The target is the bacterial MoaF protein: MPSRGRCRAFTDALIGMRNQYTYSPTERYEHIYLNDNFYAWQCLDGVEKGLADVDRCHYVQVAEDLYFFVWREKIIPTLGVILIDLQQMRTDGKIMGYQGSDFGALSNFPVGASAKILNVTRHQE

The starting binder is a nanobody, numbered sequentially along its chain: QLQLVESGGGLVQAGGSMRLSCAASRNIILYAVGWHRQAPGKQRELVAKIYARTTEYADSVKGRFTISRDNTKNTVYLQMNSLKVEDTAVYYCAAIQKYTPDEYWGQGTQVTVSS

In silico complex, binder last:
């Protein structure tokens, strides 16, 4: 039976990956997955060019080469939720940001990117 | 789909002050918002930009202009002090959302500085 549709399968499959995500001709990011609770990112092109941070995240494997990835940014407090599809080399999901407790002022928009694995770092024993 | 409406332009004497407002039709917290201007016969130029807690200014306006944002009102302001005749231009508000290629522009507001 396929493993597709299973929830909460723990994995370390992303750890050590450095991935580039292209959202548009002018919006491009790089992620480095550090461990199961933190990733680093930088904006290579676009609105946040030159900015970088290390942020909290969670991810689980939901099917072969398909990961549910959730993160919280600190530069502008936002929640992101994406599927990272390493078979089709793309992401798809949503970003949400808000002003304090005013949910009527919430930004909520879809995002998607083409993906490229730049390299993978392996830890030695 | 994001709409931007500028207001506050008009005629002012050199040395005077004026505040421009850019009202957005929805939440702009994830946008970089900037003021641009175009004088007759010149190319449009960035005057000031705000993103998150970061601001940027053209050298020609540093110390005289201040950009600010009120996210509760979805509005960005340009406070222009010590105005000069060379500040005369149509001023445009523009917004760019991260993770997308989209740019949104207002209709522009005329600022005329008389000597």
């Amino acid at each position: 039976m396929p493993s597709r549709g299973r929830c909460r399968a723990f994995t370390d499959a992303l750890i050590g990956m450095r991935n580039q995500y292209t959202y548009s001709p002018t919006e491009r990011y790089e992620h480095i997955y550090l461990n199961d609770n933190f990733y680093a990112w930088q904006c290579l092109d676009g609105v946040e060019k030159g900015l970088a941070d290390v942020d909290r995240c969670h991810y689980v494997q939901v099917a072969e080469d398909l990961y549910f990835f959730v993160w919280r940014e600190k530069i502008i407090p936002t929640l992101g939720v994406i599927l990272i599809d390493l078979q089709q080399m793309r992401t798809d999901g949503k970003i949400m940001g808000y002003q304090g407790s005013d949910f009527g002022a919430l930004s909520n928009f879809p995002v998607g990117a083409s993906a490229k694995i730049l390299n993978v770092t392996r830890h030695q024993e | 789909q994001l709409q931007l409406v500028e207001s506050g332009g008009g005629l002012v004497q050199a040395g005077g002050s004026m505040r421009l407002s850019c009202a957005a039709s929805r939440n702009i917290i994830l946008y970089a918002v900037g003021w641009h201007r175009q004088a007759p016969g010149k190319q449009r130029e960035l005057v000031a930009k705000i993103y998150a807690r970061t601001t940027e200014y053209a050298d020609s306006v540093k110390g005289r202009f201040t950009i600010s944002r009120d996210n509760t009102k979805n509005t960005v302001y340009l406070q222009m002090n010590s105005l000069k005749v060379e500040d005369t231009a149509v001023y445009y508000c523009a917004a760019i959302q991260k993770y997308t290629p989209d740019e949104y522009w207002g209709q522009g507001t005329q600022v005329t500085v008389s000597s």

Every structure here, and every gain, loss or tie, is computed rather than measured.

Problem: The binder's Tyr99 lies against target Tyr23, Tyr29, Ile95, Phe109 and Val111, and hydrogen-bonds to Glu73 and, through its backbone, Glu27. What does p.Tyr99Ile do?

Solution: The design is about as likely to bind, by the model, so the starting sequence remains the incumbent, the best design so far and the basis of the next trial. Isoleucine keeps target Tyr23, Tyr29, Val111 and the backbone bond, suggesting that a smaller hydrophobic group suffices.

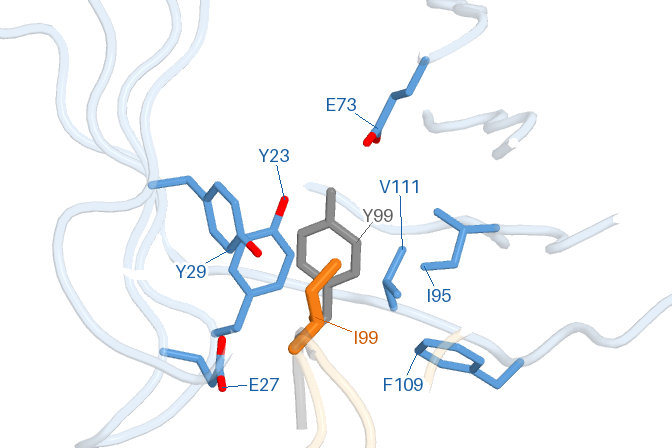
The swap p.Tyr99Ile, old side chain gray and new orange, with target Tyr23, Tyr29 and Val111 in blue. Each close-up shows one of several predicted models, with close polar atoms joined by dashes; the text follows the consensus of the predictions, so the two can differ.

Problem: Binder Asn27 hydrogen-bonds to target Ala105 and Ser107, Lys98 forms salt bridges with target Glu48 and Glu73, and Tyr99 covers the hydrophobic patch. How does p.Asn27Thr + p.Lys98Asn + p.Tyr99Met fare?

Solution: A weaker binder is expected, and it cannot be placed reliably on the target. Losing the lysine's charge is a plausible cause, though this trial does not isolate it.

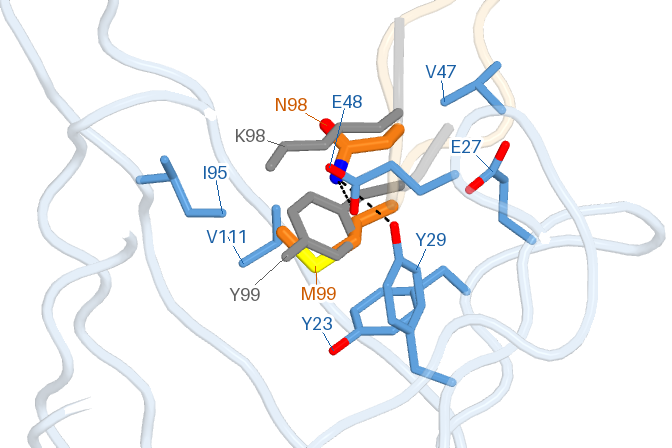
The swaps p.Tyr99Met and p.Lys98Asn, with target Tyr23, Tyr29 and Glu48.

Problem: Binder Tyr51 touches target Val47, Leu51 and Ile76 and hydrogen-bonds to Glu48. The binder's Asn27 meets target Ala105 to Ser107, and its Pro101 meets target Ser24. What follows from p.Asn27Leu + p.Tyr51His + p.Pro101Tyr?

Solution: By the model, this variant is less likely to bind, and its position is uncertain. All three binding loops change, so any of them could be responsible.

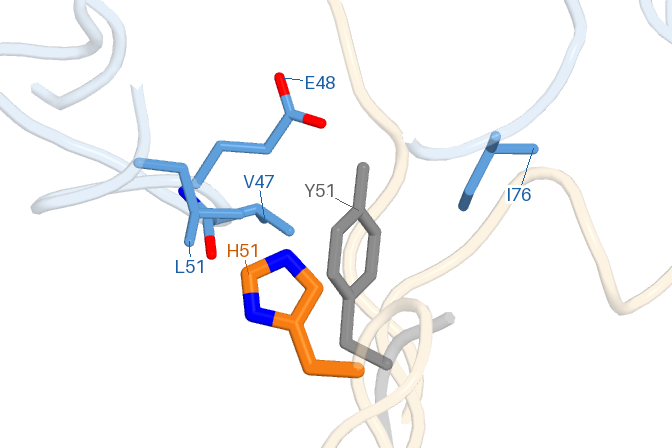
The swap p.Tyr51His, overlaid on the earlier pose beside target Val47, Glu48, Leu51 and Ile76.

Problem: Binder Gln97 rests on target Phe109. What happens with p.Gln97His?

Solution: The design is expected to be a weaker binder, with no dependable arrangement on the target. A rigid ring may fit this spot less well than flexible glutamine.

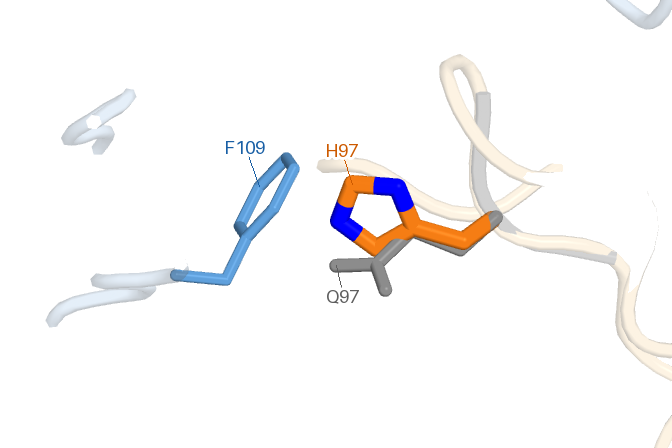
The swap p.Gln97His, overlaid on the earlier pose beside target Phe109.

Problem: Binder Leu30 sits among target Ile76, Thr78, Ser107 and Phe109, Lys98 pairs with target Glu48 and Glu73, and Thr100 grazes target Ser24 and Glu27. What about p.Leu30Thr + p.Lys98Trp + p.Thr100Ser?

Solution: Binding is less likely, by the model, and the new contacts are unresolved. Bulky, neutral tryptophan cannot replace the salt bridges, although the other swaps may also contribute.

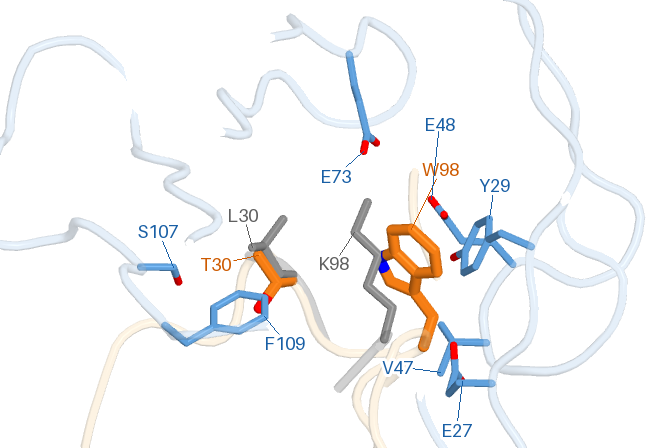
The swaps p.Lys98Trp and p.Leu30Thr, overlaid on the earlier pose near target Glu48, Glu73 and Phe109.

Problem: How does p.Gln97Ser, which shortens the binder side chain lying on target Phe109, compare?

Solution: An equally strong binder, roughly, is expected, and the incumbent stays. Serine still reaches Phe109, so glutamine's length appears unnecessary. Binder Ile29 gains target Gly97 and Tyr98, while binder Tyr99 leaves Phe109.

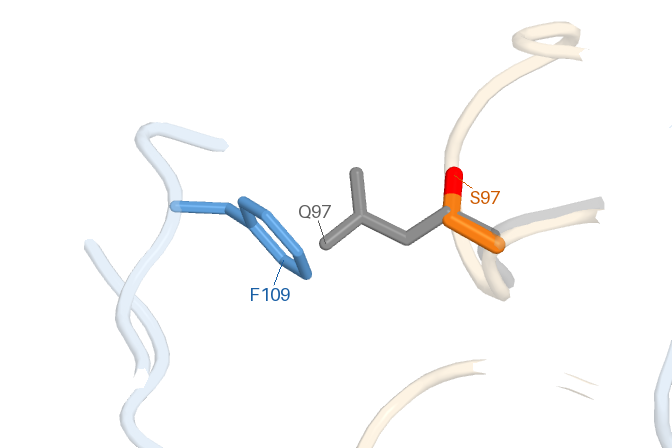
The swap p.Gln97Ser, with target Phe109.

Problem: Binder Arg53 only brushes target Lys74. What does reversing its charge with p.Arg53Asp do?

Solution: The modelled likelihood of binding hardly moves, and the swap is not kept. Aspartate finds no lasting contact, probably lying too far from the lysine to pair with it.

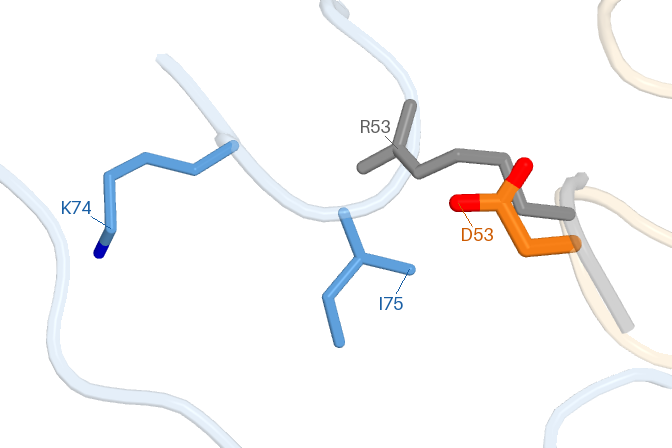
The swap p.Arg53Asp, with target Lys74 and Ile75.

Problem: Binder Tyr99 hydrogen-bonds to target Glu73 from the hydrophobic patch. What if p.Tyr99Phe removes its hydroxyl?

Solution: Predicted binding is about the same, leaving the incumbent in place. Phenylalanine preserves the ring's packing and the backbone bond to target Glu27, so the lost Glu73 bond seems to matter little.

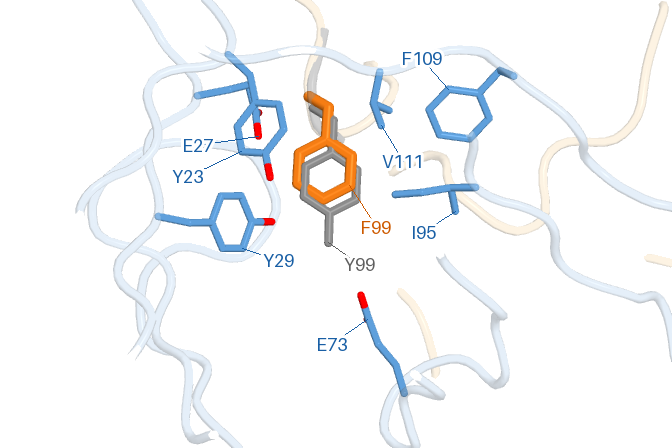
The swap p.Tyr99Phe, with target Tyr29, Glu73 and Phe109.

Problem: Binder Asn27 bonds to target Ala105 and Ser107, Tyr51 to target Glu48, and Tyr99 to target Glu27 and Glu73. How does p.Asn27Glu + p.Tyr51His + p.Tyr99Ile fare?

Solution: The model finds it less likely to bind and gives no trustworthy placement. Since p.Tyr99Ile alone is neutral, suspicion falls on the other swaps or on the combination.

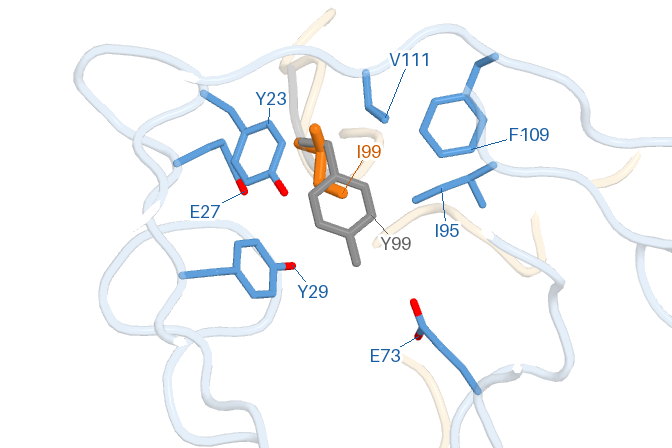
The swap p.Tyr99Ile, with target Tyr23, Tyr29 and Val111.

Problem: Binder Arg53 skims target Lys74, Tyr99 covers the patch around target Ile95, and Pro101 touches target Ser24. What comes of p.Arg53Thr + p.Tyr99Leu + p.Pro101Gly?

Solution: This is expected to be a weaker binder, without a clear bound structure. Leucine's shape or glycine's flexibility might unsettle the third binding loop, CDR3, but the effects cannot be separated.

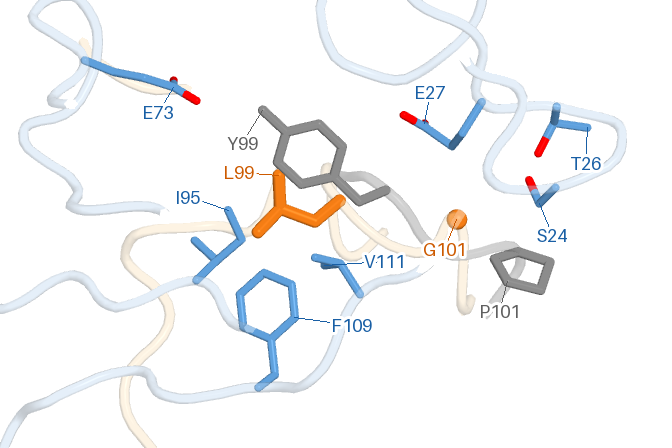
The swaps p.Tyr99Leu and p.Pro101Gly, overlaid on the earlier pose near target Ser24, Ile95 and Phe109.

Problem: Binder Asn27 touches target Leu106 and hydrogen-bonds to Ser107 and the Ala105 backbone. What does p.Asn27Asp change?

Solution: The design is about as likely to bind, by the model, and the incumbent stands. Aspartate keeps the Ser107 bond and trades Ala105 and Leu106 for a bond to target Gln99, apparently an even exchange.

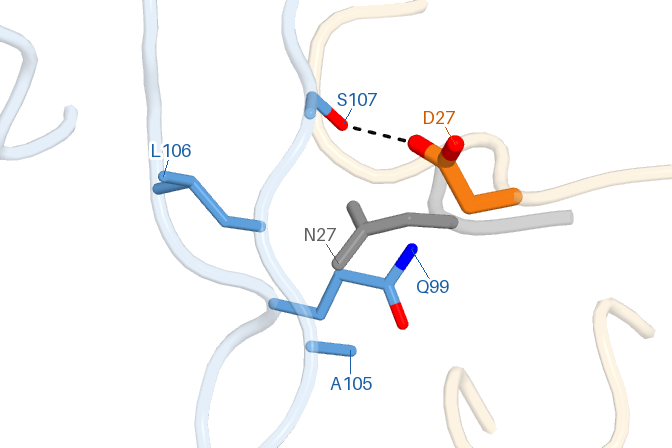
The swap p.Asn27Asp, with target Gln99, Ala105, Leu106 and Ser107.

Problem: Binder Lys98 lies along target Val47 and bridges Glu48 and Glu73. What is the effect of p.Lys98Asp?

Solution: The model expects a weaker binder and cannot settle its position. A short acidic side chain probably forfeits the salt bridges and is repelled by the glutamates, consistent with the earlier losses in trials that remove this lysine.

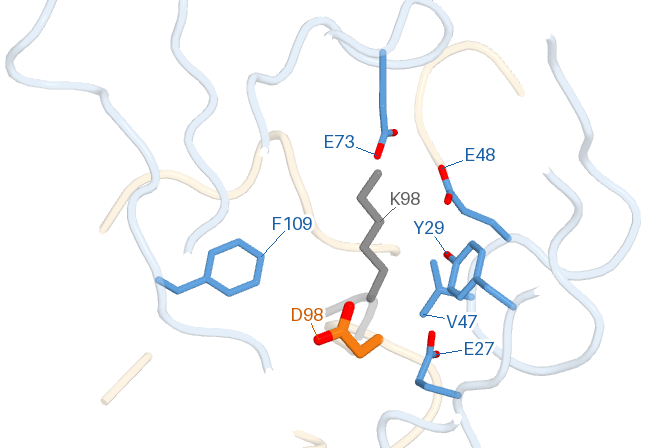
The swap p.Lys98Asp, overlaid on the earlier pose near target Val47, Glu48 and Glu73.

Problem: What if p.Gln97Trp puts a large aromatic group where binder Gln97 meets target Phe109?

Solution: The variant is less likely to bind, by the model, and no convincing complex emerges. With serine tolerated and both histidine and tryptophan disfavored, room for a ring seems limited.

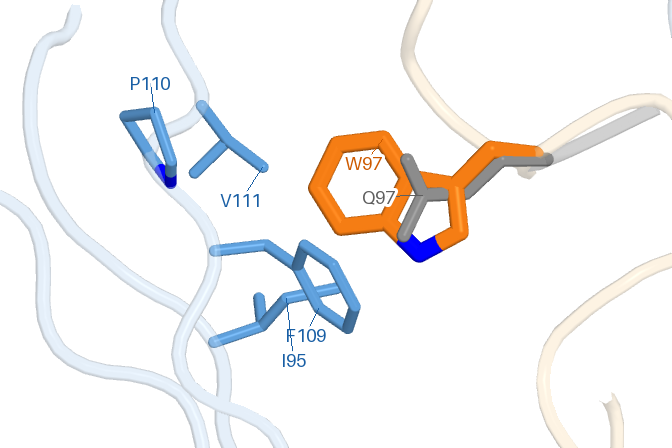
The swap p.Gln97Trp, with target Ile95, Phe109, Pro110 and Val111.

Problem: Binder Tyr51 contacts target Val47, Glu48, Leu51 and Ile76, while binder Thr100 and Pro101 lie by target Ser24. How does p.Tyr51His + p.Thr100Ile + p.Pro101Leu compare?

Solution: A weaker binder is predicted, with uncertain contacts. Each variant carrying p.Tyr51His has lost ground, perhaps because histidine covers the hydrophobic surface poorly, but that swap always has company.

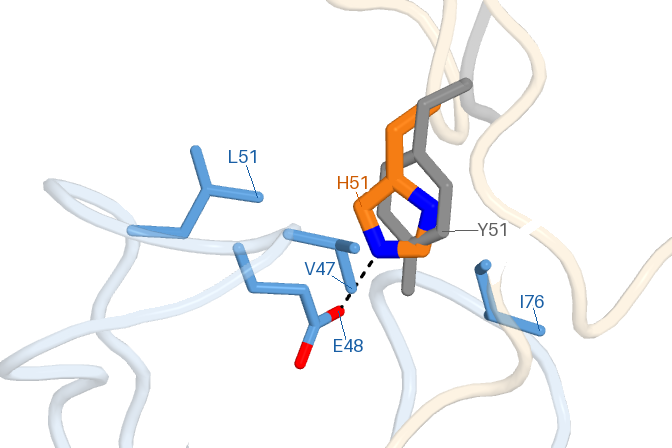
The swap p.Tyr51His, with target Val47, Glu48, Leu51 and Ile76.

Problem: Binder Pro101 leans on target Ser24. What does p.Pro101Asn do?

Solution: It makes the design less likely to bind, by the model, and leaves its placement in doubt. Asparagine's polar side chain may suit this part of the loop poorly, but no contacts are available to confirm that.

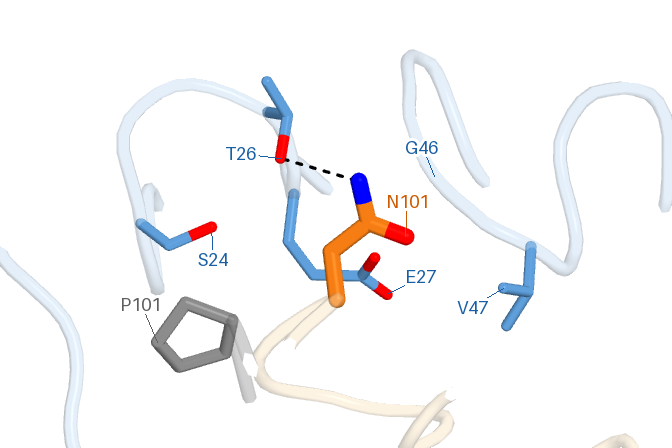
The swap p.Pro101Asn, with target Ser24, Thr26 and Glu27.

Problem: In the binder's CDR2, Tyr51 bonds to target Glu48, Ala52 touches target Ile76, and Arg53 grazes target Lys74. What follows from p.Tyr51Leu + p.Ala52Ile + p.Arg53Met?

Solution: Expected strength is little changed, so the incumbent remains. Binder Leu51 meets target Val47 and Lys49, Ile52 makes a backbone-to-backbone bond with Val47, and both Ile52 and Met53 reach target Leu51. These gains may offset the lost Glu48 bond and some lost packing elsewhere.

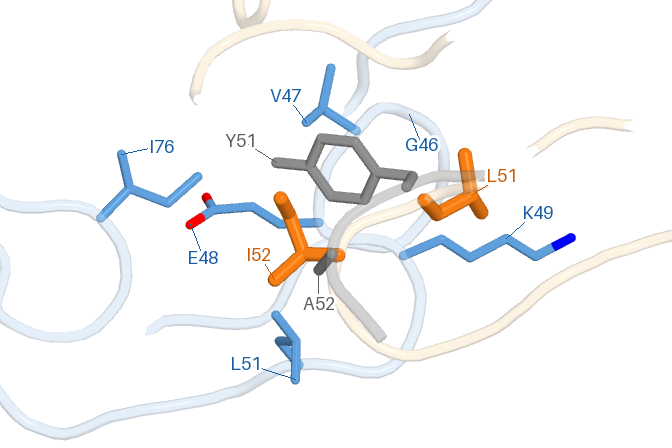
The swaps p.Tyr51Leu and p.Ala52Ile, with the old binder overlaid on the new pose near target Val47, Lys49 and Ile76.

Problem: Binder Leu30 touches both hydrophobic Ile76 and Phe109 and polar Thr78 and Ser107 on the target. How does p.Leu30His fare?

Solution: The design is more likely to bind, by the model, and becomes the incumbent. Histidine stays against Ile76 and Phe109 while hydrogen-bonding to Thr78 and Ser107, which leucine's side chain cannot do. That match to a mixed surface probably explains the gain. Binder Ile29 also gains target Gly97, Tyr98 and Ser107, while binder Tyr99 loses its Glu73 bond.

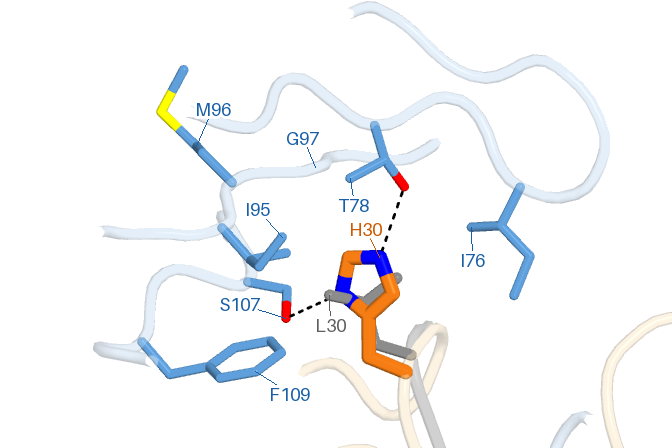
The swap p.Leu30His, with target Ile76, Thr78, Ser107 and Phe109.

Problem: With His30 in place, binder Tyr99 still lies against target Tyr23, Tyr29, Ile95, Phe109 and Val111. What does p.Tyr99Ile do here?

Solution: A stronger binder is expected, and the swap is carried forward. Isoleucine retains target Tyr23, Tyr29, Val111 and the backbone bond to Glu27. Binder Lys98 gains target Phe109, and binder Pro101 gains Glu27. The swap was neutral before, so its benefit seems to depend on His30, though the contacts do not show why.

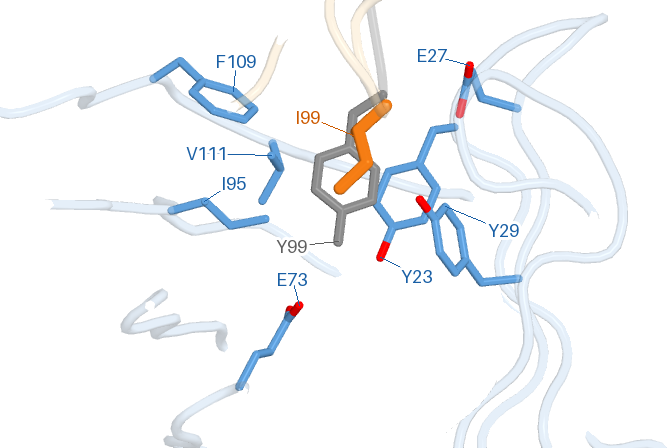
The swap p.Tyr99Ile, with target Tyr23, Glu27, Tyr29 and Val111.

Problem: Binder Thr54 has no stable target contact, Ile96 touches target Val47, and Pro101 touches target Glu27. What about p.Thr54Arg + p.Ile96Lys + p.Pro101Gly?

Solution: By the model, this design is more likely to bind, and it becomes the incumbent. Arg54 hydrogen-bonds to the target's Lys49 backbone and lies on its Leu51. Lys96 keeps Val47 and bonds to target Thr26. Gly101 makes only glancing contact, while binder Thr100 gains target Phe109 and Lys98 leaves it. Long, positive side chains plausibly suit this acidic neighborhood, but no single swap can be credited.

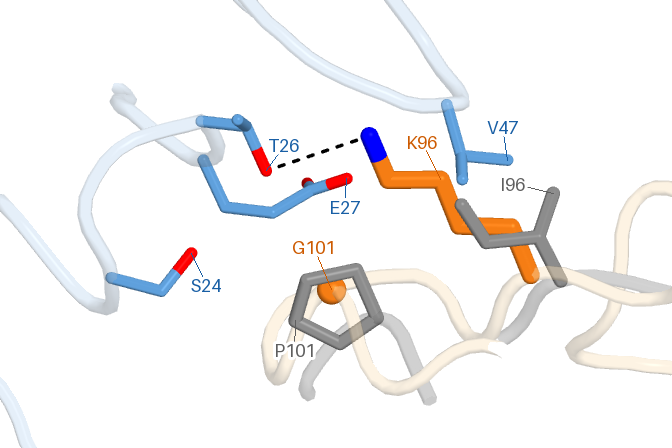
The swaps p.Ile96Lys and p.Pro101Gly, with target Ser24, Thr26, Glu27 and Val47.

The best design overall carries p.Leu30His + p.Thr54Arg + p.Ile96Lys + p.Tyr99Ile + p.Pro101Gly. By the model it is far more likely to bind than the starting nanobody, although its interface is predicted with only moderate confidence.

Its sequence is: QLQLVESGGGLVQAGGSMRLSCAASRNIIHYAVGWHRQAPGKQRELVAKIYARRTEYADSVKGRFTISRDNTKNTVYLQMNSLKVEDTAVYYCAAKQKITGDEYWGQGTQVTVSS

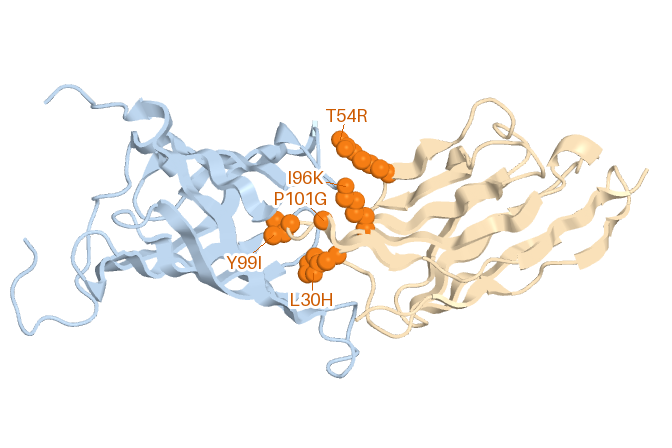
The final complex, with the target pale blue, the binder pale orange and the changed side chains as orange spheres.

For this target, the predictions favor a binder with lysine at 98, between target Glu48 and Glu73, and with histidine at 30, where it can both pack and hydrogen-bond to target Thr78 and Ser107. Binder position 99 suits a hydrophobic side chain against target Tyr23, Tyr29 and Val111, with isoleucine preferred to tyrosine once His30 is present. Asparagine or aspartate serves at binder position 27, and positions 51 and 52 cover the surface around target Val47 and Ile76. Binder Arg54, Lys96 and Gly101 are favored as a set.

The predictions discourage an acid at binder position 98, rings at 97 and asparagine at 101. Neutral replacements for Lys98 and histidine at 51 also look unfavorable, though that evidence comes only from combined swaps.